Tuning a minibinder against FabG

A tryptophan on a helix, close to a set of β-strands, is the landmark of this site on FabG, the 3-oxoacyl-[acyl-carrier-protein] reductase of Pseudomonadota. The binder, 84 residues long, pairs its own strands with those of the target.

Target sequence: MKLSKKGVKAAALALNVGDTASFGTFAQNVAQLLQQRWQRDTFDYLLNNAGIGLNVPFAETSEAQFDELMNIQFKGPFFLTQRLLPLLADKGRILNVSSGLARFALPGYAAYAAMKGAMEVLTRYQAKELGGRGISVNIIAPGAIETDFGGGNSAG

Starting binder: MRARIIESERDGDDYLFRLEADEPLTAPNPPAVVNGSGAFLVEFEPEPDDDDNIYDVRVTGVPDESLADVVIDVILAVAEVLAR

Every structure here is computed, and every verdict on binding is drawn from those models, with nothing measured. Substitutions are always in the binder. Each mutant is built on the running best, initially the starting design, and replaces it only if predicted to bind better.

1. Binder loop residue D52 hydrogen-bonds through its backbone to target K6. Could D52P boost affinity for the target? Prediction: No, it likely reduces binding. The model cannot place the mutant reliably. Proline has no amide hydrogen and restricts the backbone, which may disturb this loop.

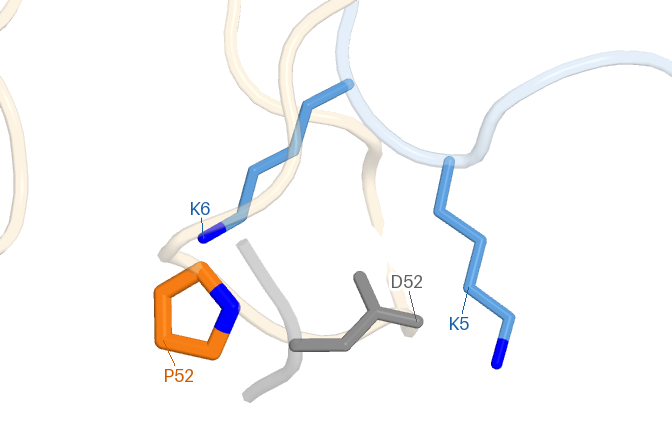
D52P beside target K5 and K6, with the old side chain gray, the new one orange and the target's residues blue. These views use one predicted model apiece and draw its polar contacts as dashes; the text goes by what most predictions agree on, which may be fewer bonds.

2. V78, in the binder's helix, only grazes target L47. Would one anticipate V78D to bind less well than the running best? Prediction: Yes, weaker binding is anticipated. No dependable binding mode emerges. A charge probably sits badly beside leucine, and aspartate also tends to destabilize helices.

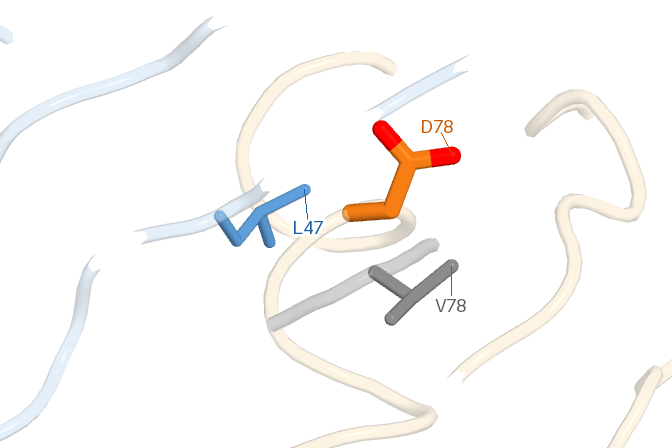
V78D near target L47.

3. Binder strand residue A32 rests against target Y45. What does A32P do to binding? Prediction: It impairs binding. The complex becomes uncertain. Proline may distort the strand just before binder V33, whose backbone pairs with target Y45 and L47.

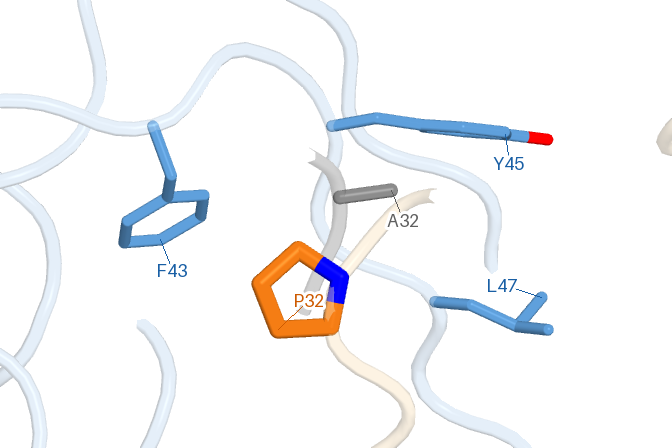
A32P with target F43, Y45 and L47.

4. Binder L41 pairs with the backbone of target A11 and packs against target L33, L34 and W38, the landmark tryptophan. Binder D56 contacts target S4 and pairs with K6 and V8. Does L41G/D56Y raise, lower or preserve binding? Prediction: It lowers it. No clear arrangement is found. Losing leucine's hydrophobic bulk is a plausible cause, but neither substitution is tested alone.

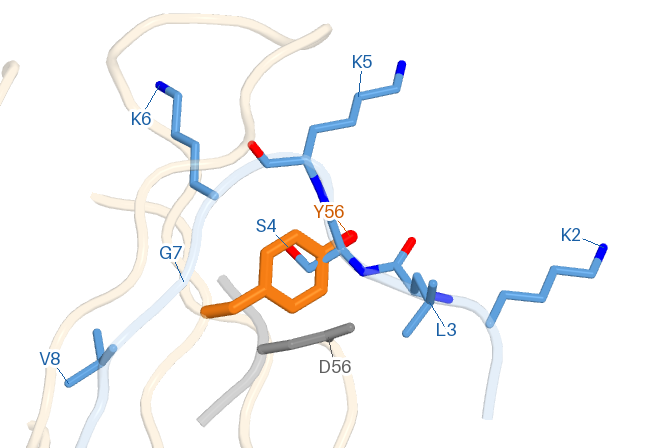
The D56Y substitution along target K2 to V8.

5. Binder A39 pairs with the backbone of target L13 and nestles against L15 and F26. Assuming A39K were built, would it beat the running best? Prediction: Probably not; it would fall short. Its placement is unresolved. A long, charged lysine seems ill suited to this snug hydrophobic spot.

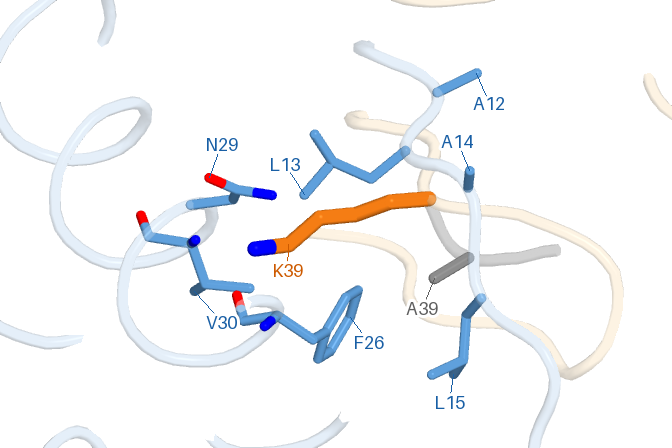
A39K among target L13, L15 and F26.

6. Binder A39 again starts against target L13, L15 and F26, while binder loop residue E47 has no lasting target contact. If A39R/E47K were made, would it lose grip? Prediction: Yes, its grip would loosen. The model settles on no complex. Arginine may share lysine's difficulty at position 39, though E47K could also contribute.

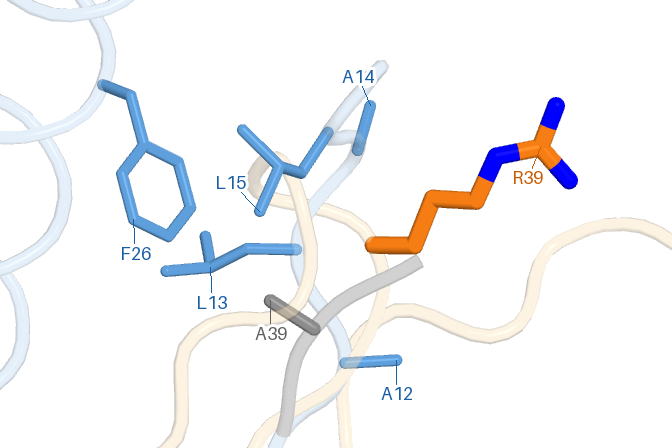
A39R among target L13, L15 and F26.

7. Binder E43 pairs with the backbone of target K9, and both touches and hydrogen-bonds to target W38. Could E43W boost affinity? Prediction: No, binding likely stays about level. The mutant's position is uncertain, so the tie deserves caution. Tryptophan can still pair through its backbone, which may be what counts here.

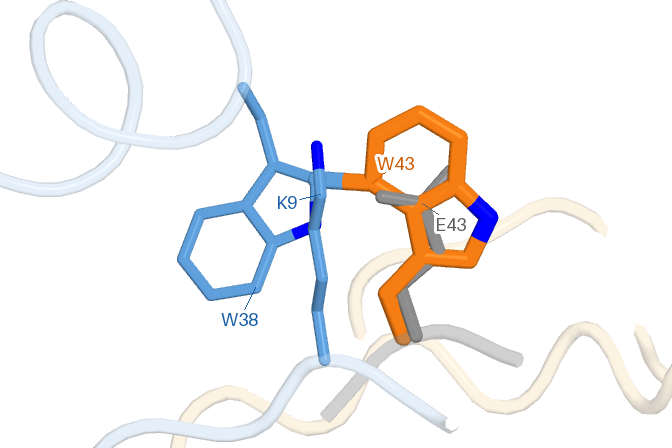
E43W with target K9 and W38.

8. Binder V78 lies at the edge of contact with target L47. Would one anticipate V78E to bind less well than the running best? Prediction: Yes, weaker binding is anticipated. No reliable complex results. Glutamate suits helices better than aspartate does, so their shared charge in nonpolar surroundings is the likelier problem.

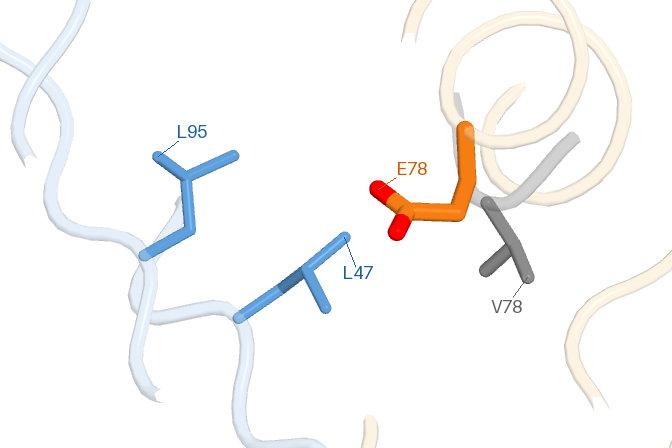
V78E near target L47 and L95.

9. Binder A32 has target Y45 as its one partner. What does A32M do to binding? Prediction: It leaves binding roughly unchanged. Methionine instead touches target V30, F43 and L46 and pairs with the backbone of L47, while binder N35 loses target V17 and N48. Gains and losses may cancel.

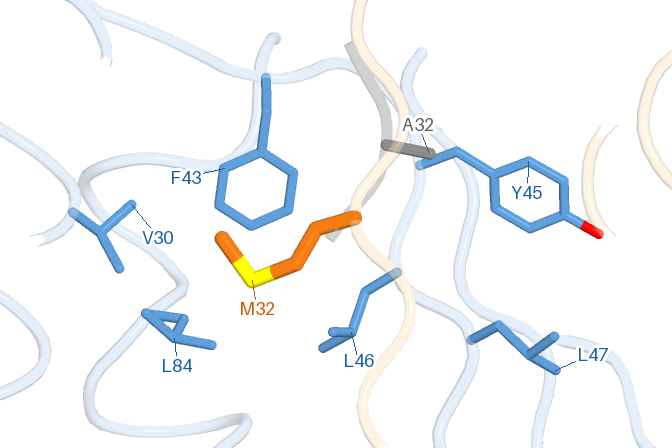
A32M with target V30, F43, Y45, L46 and L47.

10. Binder A32 leans on target Y45. Binder T60 pairs with the backbone of target A10 and A12 and hydrogen-bonds to R37. Does A32T/T60E raise, lower or preserve binding? Prediction: It raises it, and this mutant becomes the running best. T32 stays on Y45. E60 keeps the pairing, packs against A11 and R37, and forms a salt bridge with R37, although binder N35 loses target V17 and N48. The charge pair is an appealing explanation, but the two substitutions cannot be separated.

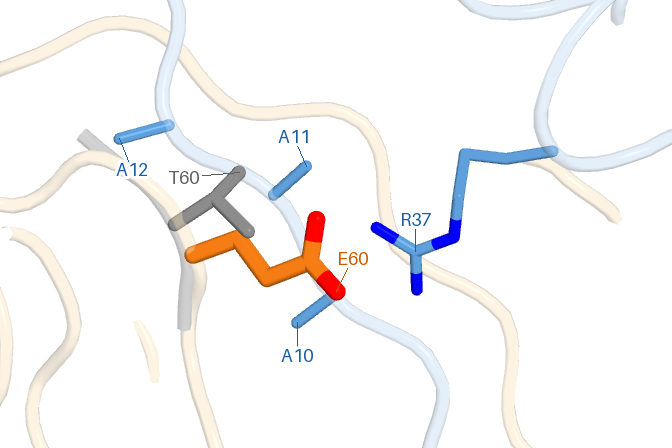
T60E with target A10, A11, A12 and R37.

11. Binder strand residue L16 lies against target M1 and L3. Assuming L16K were built, would it beat the running best? Prediction: Probably not; it would fall short. The model is unsure where it sits. Lysine may spoil a small hydrophobic cluster or the binder's own packing.

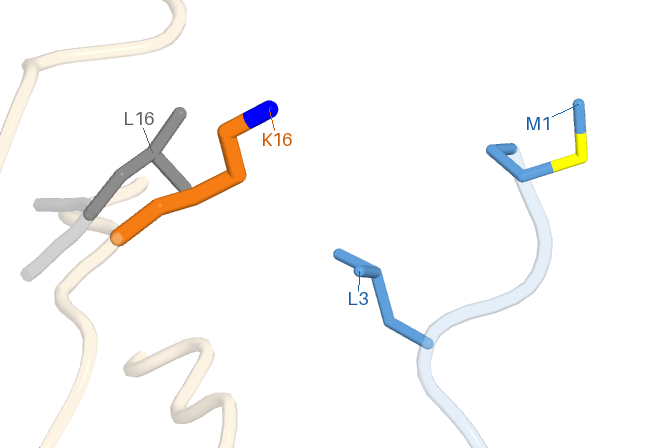
L16K beside target M1 and L3.

12. Binder loop residue P30 touches target D44 and Y45. If P30V were made, would it lose grip? Prediction: No, its grip would tighten greatly, and it becomes the running best. Valine keeps both partners. Binder N35 regains target V17 and N48 and adds a hydrogen bond to the backbone of L47, while binder D50 loses a salt bridge to target K6. Valine favors extended backbones and may help the adjoining strand settle.

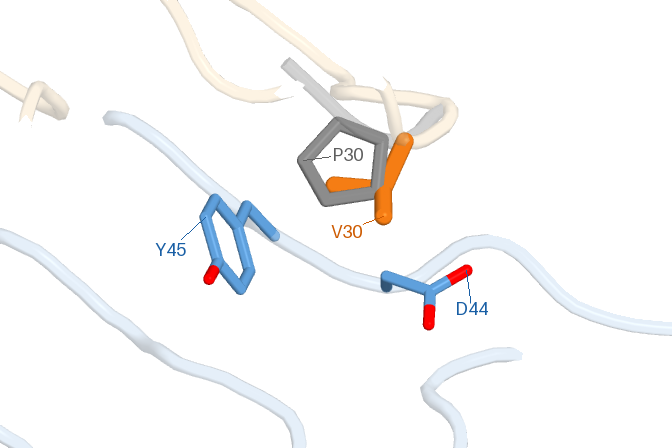
P30V against target D44 and Y45.

13. Binder P28, in the same loop, sits against target Y45. Could P28I boost affinity? Prediction: No, it likely reduces binding sharply. No trustworthy complex appears. Isoleucine is hydrophobic too, so proline's ring shape or rigidity probably matters here.

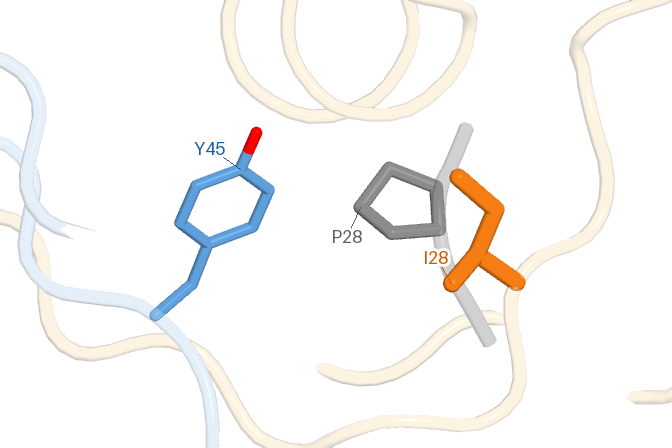
P28I beside target Y45.

14. Binder T32 touches target Y45, and binder E60 forms a salt bridge with target R37. Would one anticipate T32A/E60T, which restores the original residues, to bind less well than the running best? Prediction: Yes, much weaker binding is anticipated. The salt bridge gives way to a hydrogen bond. A32 now touches target F43 and pairs with Y45 and L47, hinting at a shifted strand, and binder N35 loses contacts. The T32 and E60 pair appears valuable even with binder V30 present, though their shares remain unknown.

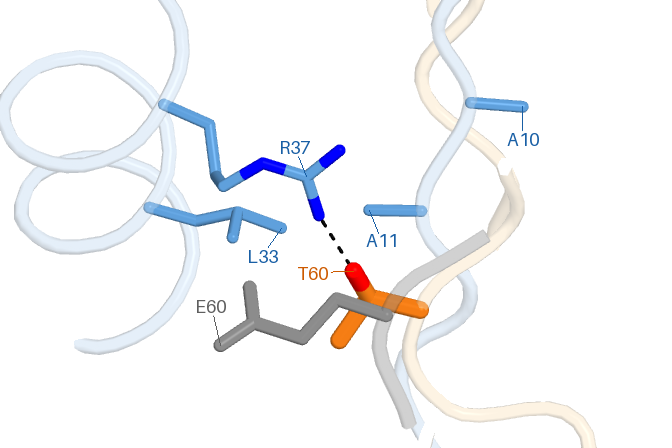
E60T with target A10, A11, L33 and R37.

15. Binder strand residue F40 covers target A12. What does F40R do to binding? Prediction: It impairs binding severely. The mutant has no well-defined placement. Trading an aromatic ring for a charge likely disrupts nonpolar packing, perhaps within the binder as well.

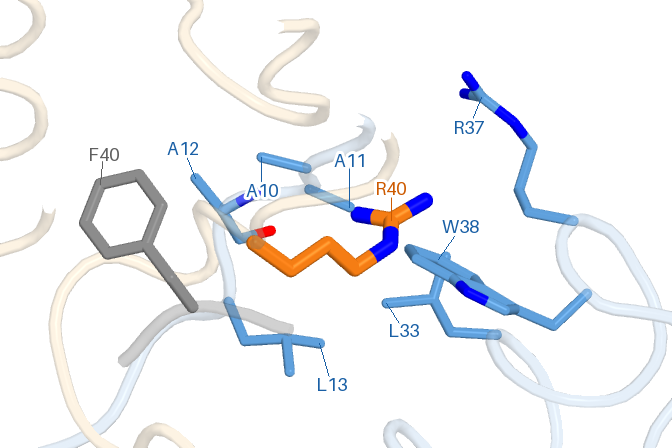
F40R near target A10 to L13, L33, R37 and W38.

16. R84, the binder's last residue, makes no consistent contact with the target. Does R84W raise, lower or preserve binding? Prediction: It raises it, making this the running best. Tryptophan reaches target I140, while binder L82 leaves target Y45 and binder D56 leaves target S4. The large ring probably helps by covering an additional hydrophobic patch.

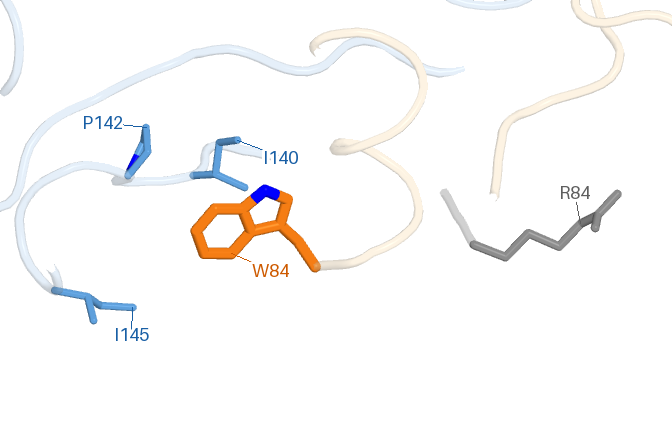
R84W with target I140, P142 and I145.

17. Binder E43 still pairs with the backbone of target K9 and contacts W38. Assuming E43P were built, would it beat the running best? Prediction: Probably not; it would fall far short. The model finds no convincing complex. Unlike tryptophan, which tied earlier, proline cannot donate a backbone hydrogen bond, so it likely breaks the strand pairing.

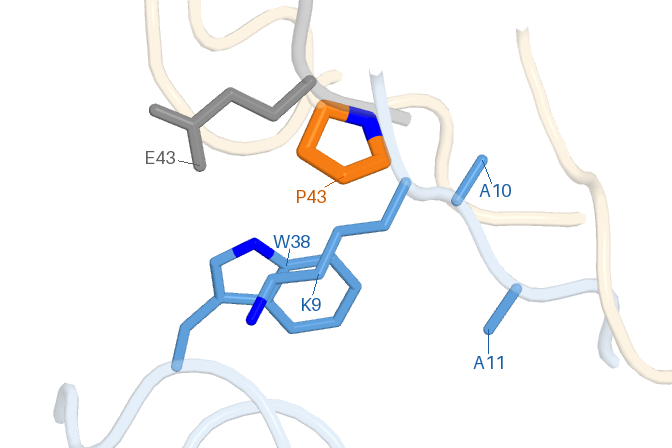
E43P with target K9, A10, A11 and W38.

18. Binder P28 remains against target Y45, now in the design carrying W84. If P28I were made here, would it lose grip? Prediction: Yes, its grip would loosen greatly. Placement is again uncertain. The added contact at the binder's tail apparently cannot make up for losing this proline.

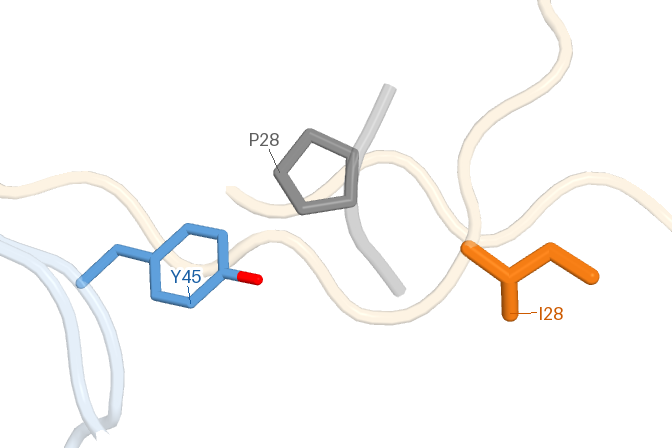
P28I next to target Y45.

19. Binder strand residue Y55 packs against target K6 and V8. Could Y55Q boost affinity? Prediction: No, it likely reduces binding sharply. Glutamine keeps V8 but loses K6, and neighboring binder D56 loses its backbone pairing with K6. The broad ring probably holds this end of the target strand in place.

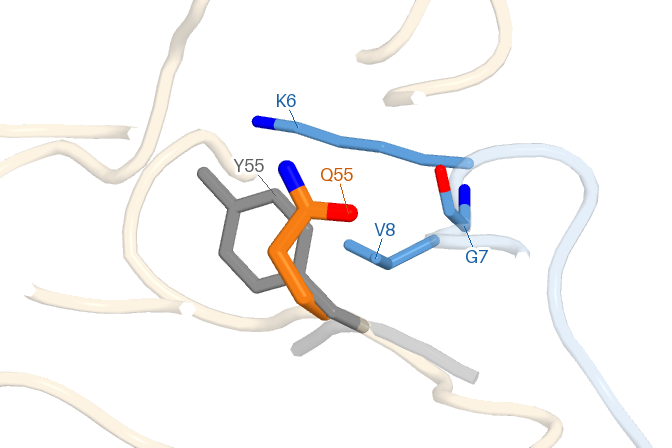
Y55Q with target K6, G7 and V8.

The best design overall is mutant 16, which carries P30V/A32T/T60E/R84W. Its interface is modelled with confidence, and it is predicted to bind far better than the start.

Final binder: MRARIIESERDGDDYLFRLEADEPLTAPNVPTVVNGSGAFLVEFEPEPDDDDNIYDVRVEGVPDESLADVVIDVILAVAEVLAW

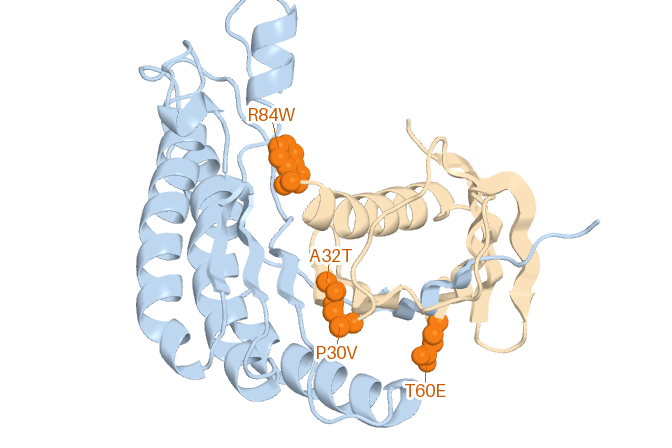
The whole final complex, with the target pale blue, the binder pale orange and the side chains that differ from the start as orange spheres.

What does this target want? The predictions favor strand pairing supported by hydrophobic side chains. Binder positions 39 to 45 and 56 to 60 flank target K6 to L13, while binder P31, V33 and N35 pair along target D44 to A50. Within that frame they favor small A39 by target L15 and F26, aromatic F40 over target A12, and aromatic Y55 on target K6 and V8. Binder L41 fits against target L33, L34 and W38, though it is never changed alone.

Around target Y45, the models prefer proline at binder 28 and valine at 30. They also favor threonine at 32 together with glutamate at 60, which faces target R37, and tryptophan at 84 to reach target I140. They disfavor proline at binder 32, 43 and 52, and charged side chains at the nonpolar binder positions 16, 39, 40 and 78.